Mutations in a minibinder against a ribonuclease P protein

One lysine of the target, the ribonuclease P protein component from Candidatus Woykebacteria, meets the starting 66-residue binder in two ways: as a packing surface and as a hydrogen-bond partner for its backbone. All structures and binding outcomes here are computed predictions, not laboratory measurements.

Target sequence: MLPKDKRLNLKREISRIKKFGRRIESPLFSLLILDSSENPTKIGTITSSKLGGAVERNKARRVLSNLVEKNYGQLPVGVKIVLIAKKMLLESNNEEINAQFNSVLSKIHRRY

Starting binder: QDDDMDFNMTFKEMRKWVKEPFPDDPKFVKEQLKAIKKIEKKKKKLSKKEINELLLDLLIKMLLYN

Folding the sequences together gives this model.
């Protein structure tokens, strides 16, 4: 789990991220990113009730948290990111999950 | 469990939020306000957790709109 100062306050920030950010899609999740020029880079995650019950949502939350923690150093500085889990995330193995996250990372960096 | 990443938005906050990112789409905004009201009417029958889940699902729909 990321330190608290690297966790996004979704309630305060989500409107600006939707209005001014951009969206990158993956089969396993959606990613919203806004270049805010505010350090440190902050990440939030969203898990829908459509993923299933509390067990499924907690699992998706843990999977996304681990991905973000593992890859934090590869993210651009000064950005705000929201990850939105898709059902396929729960149906994928670690190799596929990591491959999809790396693909999204290259799209983030290529546009910057 | 841990709610540091959960949306515990009030209905007032949701109504405010739906207006801010879509200033040029009053039809979409009107539709979302109707959906919020519909969820609010379910407060008597559903738990606070179930209501929050419906609001979160609506939020996700709005985030992925366009």

That lysine is target Lys18. The site also includes the target's hydrophobic Ile14, Leu32, Ile46 and Ile84, polar Thr47 to Ser49, and basic Lys11, Arg23 and Arg57. Below, residues belong to the binder unless marked as the target's. Each trial is compared with the working design, the best so far.

Trial 1. Serine in place of Asp4, tryptophan in place of Phe7, glutamate in place of Pro23 and phenylalanine in place of Leu63 are disfavored by the calculation. Phe63 reaches more target residues, but Leu56 loses target Ile46 and Ile60 loses target Ile84, suggesting that the ring crowds its helix. Trp7 also gives up target Leu10.

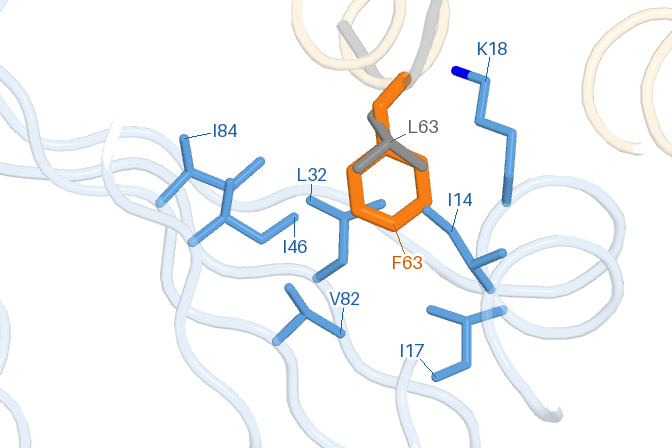
Phenylalanine (orange) in place of Leu63 (gray), with target Ile14, Lys18, Leu32, Ile46 and Ile84 (blue). Each close-up shows one of several predicted models, with close polar atoms joined by dashes; the discussion ignores those that don't recur across predictions.

Trial 2. Alanine in place of Asp2, glutamate in place of Asp4, valine in place of Lys49 and phenylalanine in place of Leu64 come out far behind in the prediction. No reliable complex emerges. Only Leu64 had steady contacts, with target Arg23 and Ile84, making its replacement the likeliest cause.

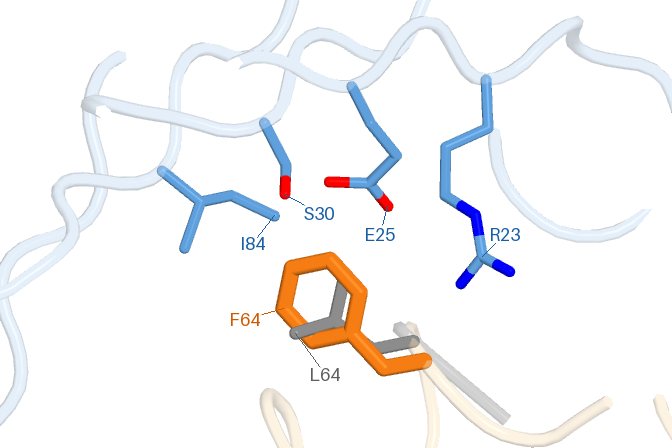
Phenylalanine in place of Leu64, beside target Arg23 and Ile84.

Trial 3. With asparagine in place of Asp4, threonine in place of Glu20, leucine in place of Pro21 and glutamine in place of Leu63, the design is much less likely to bind, by the model. Its placement is uncertain, but polar glutamine probably suits target Ile14, Leu32 and Ile84 less than leucine does.

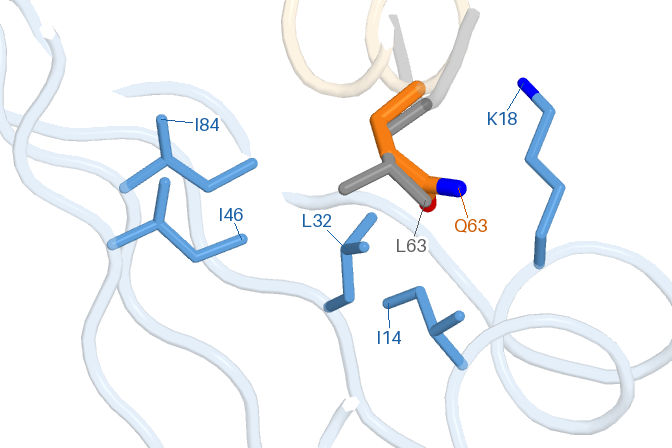
Glutamine in place of Leu63, among target Ile14, Leu32 and Ile84.

Trial 4. Glutamine in place of Glu53 and histidine in place of Tyr65 are predicted to boost binding. Gln53 trades a salt bridge with target Arg57 for hydrogen bonds to that arginine and the backbone of target Thr47, plausibly because an amide both donates and accepts. His65 preserves the backbone bond to target Lys18, and Leu59 gains target Ile14. Both mutations enter the working design.

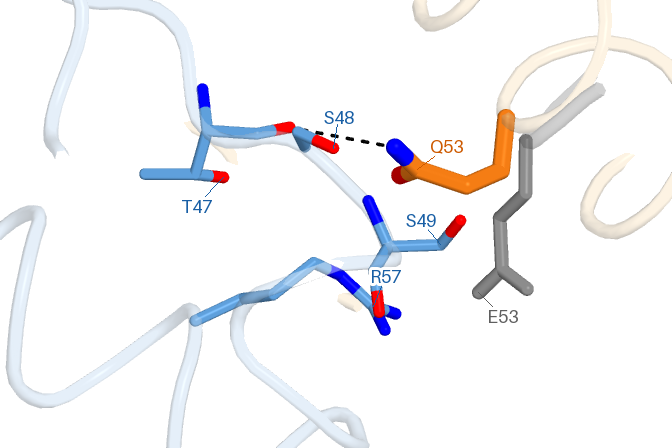
Glutamine in place of Glu53, near target Thr47 and Arg57.

Trial 5. For alanine in place of Asp3, glutamine in place of Asn8, tryptophan in place of Phe22 and methionine in place of Ile60, the predicted effect is negative. Met60 keeps isoleucine's partners, so the cost may lie in losing Asp3's salt bridge to target Arg61 and Asn8's backbone bond to target Lys11.

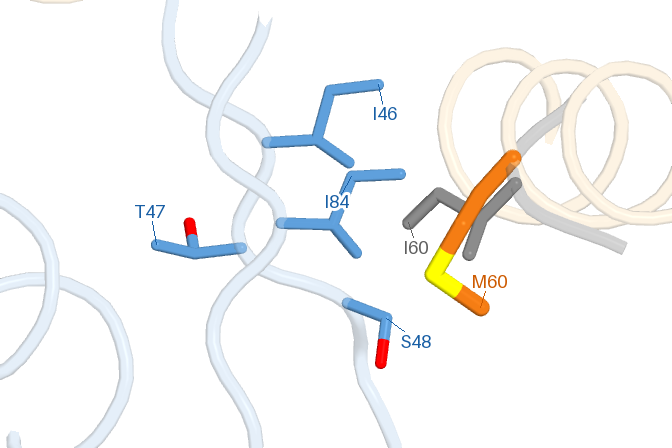
Methionine in place of Ile60, beside target Ile46, Ser48 and Ile84.

Trial 6. Valine in place of Gln53 and histidine in place of Leu59 are strongly disfavored by the calculation, which finds no dependable arrangement. Valine cannot make glutamine's side-chain hydrogen bonds, and histidine brings polarity where leucine rested against target Leu10 and Ile14. Either could be responsible.

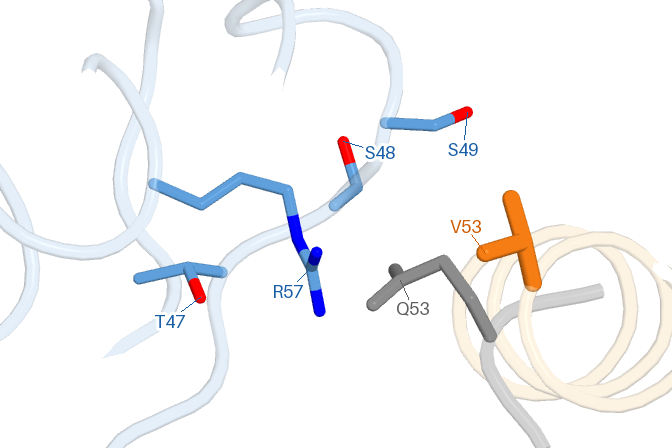
Valine in place of Gln53, near target Thr47 and Arg57.

Trial 7. Alanine in place of Val29 and asparagine in place of Asp57 are predicted to diminish binding sharply. Asn57 still bonds to target Ser49 but no longer to its backbone, while Gln53 turns from target Thr47 and Arg57 toward that serine. Aspartate's carboxylate may organize this network, although position 29, outside the interface, could affect folding.

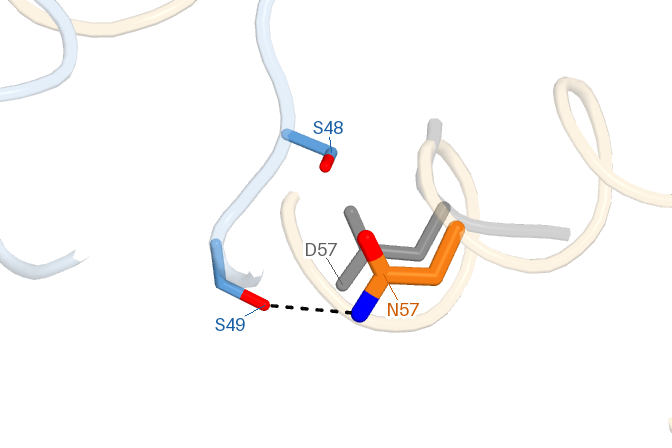
Asparagine in place of Asp57, beside target Ser48 and Ser49.

Trial 8. Alanine in place of Met5 and glutamate in place of Asp57 come out behind in the prediction. The longer acid also misses the backbone of target Ser49, and Gln53 again loses its bonds, so charge alone seems insufficient. Ala5 additionally drops methionine's packing against target Leu8, Leu10 and Gly44.

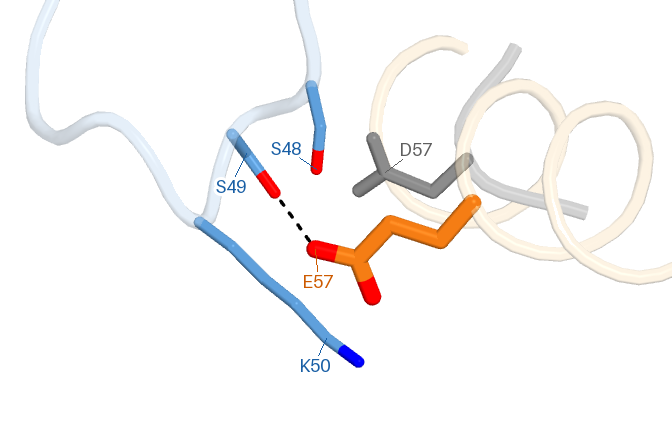
Glutamate in place of Asp57, beside target Ser49 and Lys50.

Trial 9. Valine in place of Gln1, lysine in place of Gln53, isoleucine in place of Leu63 and tyrosine in place of His65 have a strongly negative predicted effect. Lys53 puts a positive charge near target Arg57, positions 60 and 63 lose target Ile84, and Leu56 loses target Ile46. Repulsion and thinner packing may both contribute.

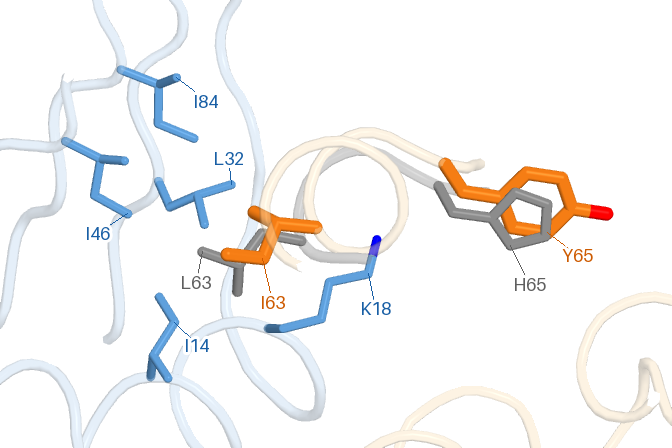
Isoleucine in place of Leu63 and tyrosine in place of His65, with target Ile14, Lys18 and Ile84.

Trial 10. With histidine in place of Phe22 and phenylalanine in place of Leu64, binding is much less likely, by the model. Phe64 lacks leucine's backbone bond to target Arg23, and neighboring Ile60 and Leu63 shed packing, as though the ring fits poorly. His22 also loses target Lys19.

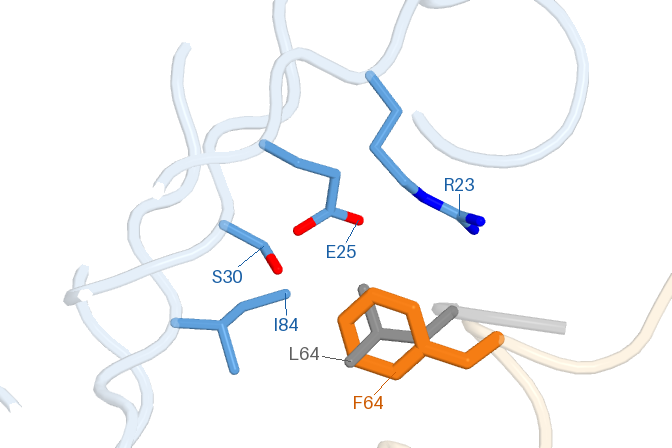
Phenylalanine in place of Leu64, with target Arg23, Glu25, Ser30 and Ile84.

Trial 11. Glutamate in place of Asn8, phenylalanine in place of Trp17, valine in place of Pro21 and aspartate in place of Asn66 are favored by the calculation. Val21 lies against target Ser15, Lys18 and Lys19, where the working design's proline had no stable contact, and Asp66 forms a salt bridge with target Arg23. Phe17 retains tryptophan's partners. The gains apparently outweigh lost hydrogen bonds to target Lys11 and Ser15, and all four mutations are carried forward.

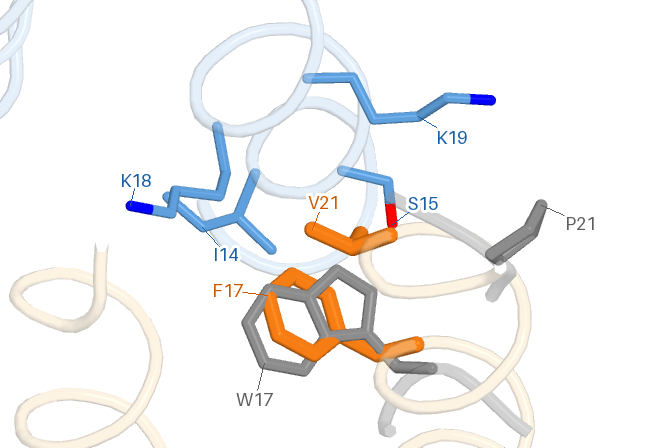
Phenylalanine in place of Trp17 and valine in place of Pro21, with target Ile14, Ser15, Lys18 and Lys19.

Trial 12. Prolines in place of Asp2 and Asp3 leave predicted binding about level and are not kept. Both merely graze target Met1, and the aspartates were scarcely engaged either.

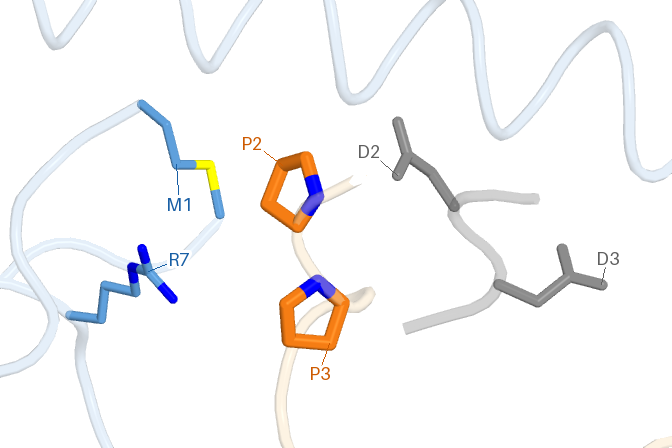
Prolines in place of Asp2 and Asp3, with target Met1 and Arg7 and the old binder overlaid on the new pose.

Trial 13. Glutamine in place of Asp2, arginine in place of Val21, tryptophan in place of Leu56 and aspartate in place of Leu64 fall far behind in the prediction. Without a trustworthy structure, the reasons are conjecture: arginine may repel target Lys18 and Lys19, tryptophan may crowd target Ile46, and aspartate may pack poorly against target Ile84.

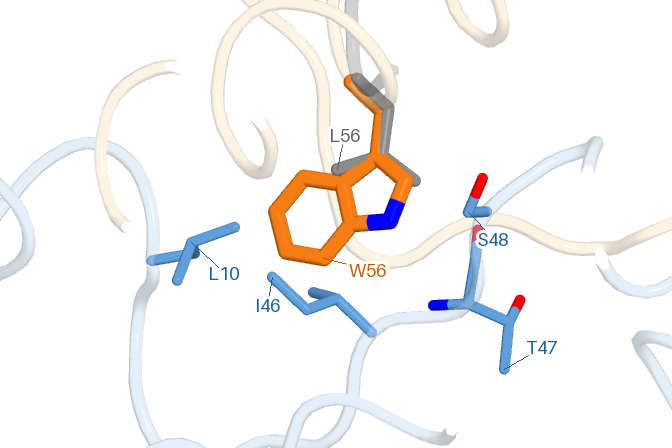
Tryptophan in place of Leu56, overlaid on the earlier design's pose, near target Leu10 and Ile46.

Trial 14. Leucine in place of Asp2, leucine in place of Phe7, lysine in place of Gln53 and valine in place of Leu63 make little difference to the prediction and are not kept. Val63 loses target Ile84, and Lys53 exchanges glutamine's hydrogen bonds for contact with target Ser49. A new salt bridge from Asp6 to target Arg57 may compensate.

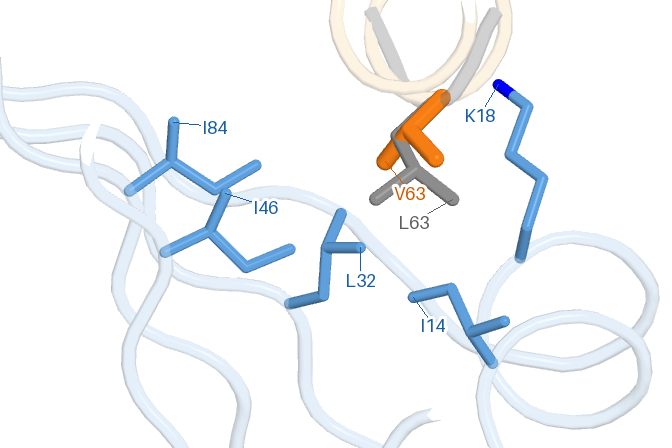
Valine in place of Leu63, among target Ile14, Leu32 and Ile84.

Trial 15. Isoleucine in place of Asp2, histidine in place of Glu13, valine in place of Phe17 and isoleucine in place of Leu63 are predicted to diminish binding greatly. His13 forfeits the salt bridge to target Lys11, Val17 only brushes the helix that the ring covered, and Ile63 stops packing against target Lys18. The losses probably add up.

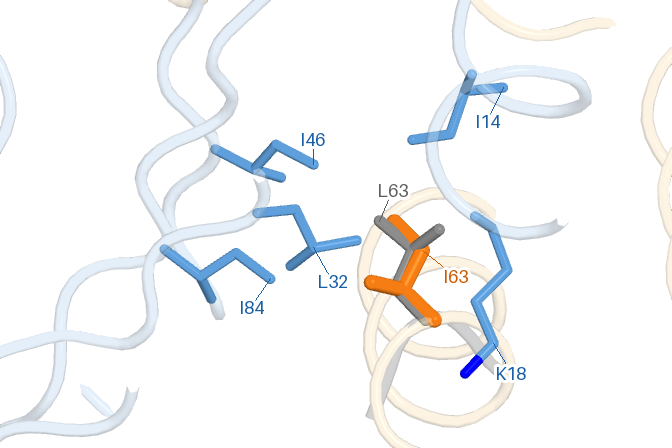
Isoleucine in place of Leu63, among target Ile14, Lys18 and Leu32.

Trial 16. Prolines in place of Asp3 and Phe11 have a roughly neutral predicted effect, and the working design stands. Neither position holds the target firmly before or after, and contacts gained and lost elsewhere may cancel.

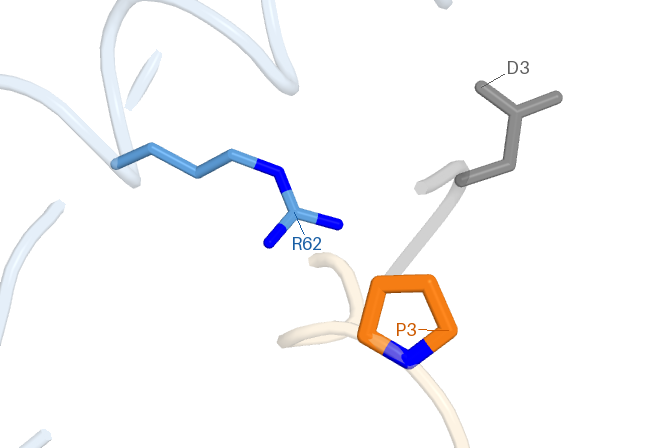
Proline in place of Asp3, with target Arg62 and the old binder overlaid on the new pose.

Trial 17. Glutamate in place of Asp57 and histidine in place of Ile60 are disfavored by the calculation. As in trial 8, Glu57 misses the backbone of target Ser49 and Gln53 loses its hydrogen bonds, pointing to side-chain length. His60 also exchanges target Ile46 for target Ile84.

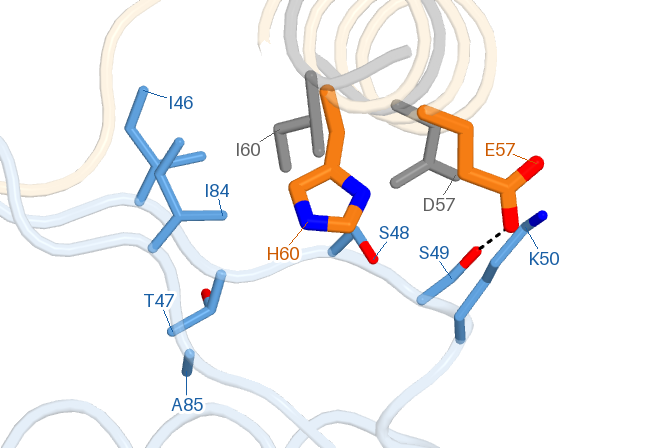
Histidine in place of Ile60 and glutamate in place of Asp57, with target Ile46, Ser49 and Ile84.

Trial 18. Methionine in place of Glu8 and asparagine in place of Leu63 come out far behind in the prediction. Position 8 remains peripheral. Asn63 adds a backbone bond to target Arg23 but loses target Ile84, and an amide in this hydrophobic patch is probably costly.

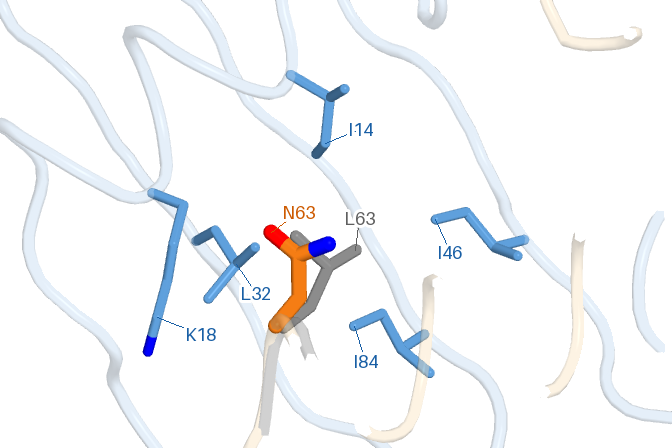
Asparagine in place of Leu63, among target Ile14, Lys18, Leu32 and Ile84.

The best design is that of trial 11, which includes the mutations of trial 4 and comes out far ahead of the start in the prediction.

Final binder: QDDDMDFEMTFKEMRKFVKEVFPDDPKFVKEQLKAIKKIEKKKKKLSKKEINQLLLDLLIKMLLHD

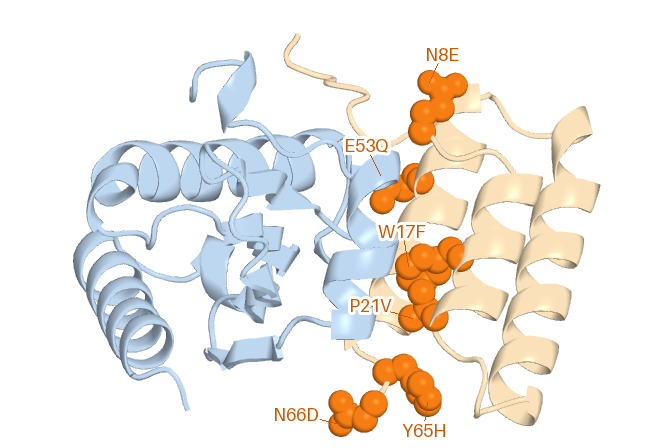
The final complex, with the target pale blue, the binder pale orange and side chains that differ from the start as orange spheres.

The predictions favor a binder whose third helix lays aliphatic side chains (Leu56, Ile60, Leu63 and Leu64) across target Ile14, Leu32, Ile46 and Ile84, ending in backbone hydrogen bonds to target Lys18 and Arg23. Beside this patch, they favor a short carboxylate at 57 for target Ser49 and an amide at 53 linking target Thr47 and Arg57. The preferred design also sets an aromatic ring at 17 and valine at 21 against the helix bearing target Lys18, with acids at 13 and 66 facing target Lys11 and Arg23, respectively.

The predictions advise against polar residues at 63, phenylalanine or aspartate at 64, and asparagine or glutamate at 57. Variants with phenylalanine or isoleucine at 63 also trail, although one with valine holds level, while positions 2 and 3 tolerate proline. Because every trial combines mutations, these single-position preferences remain inferences.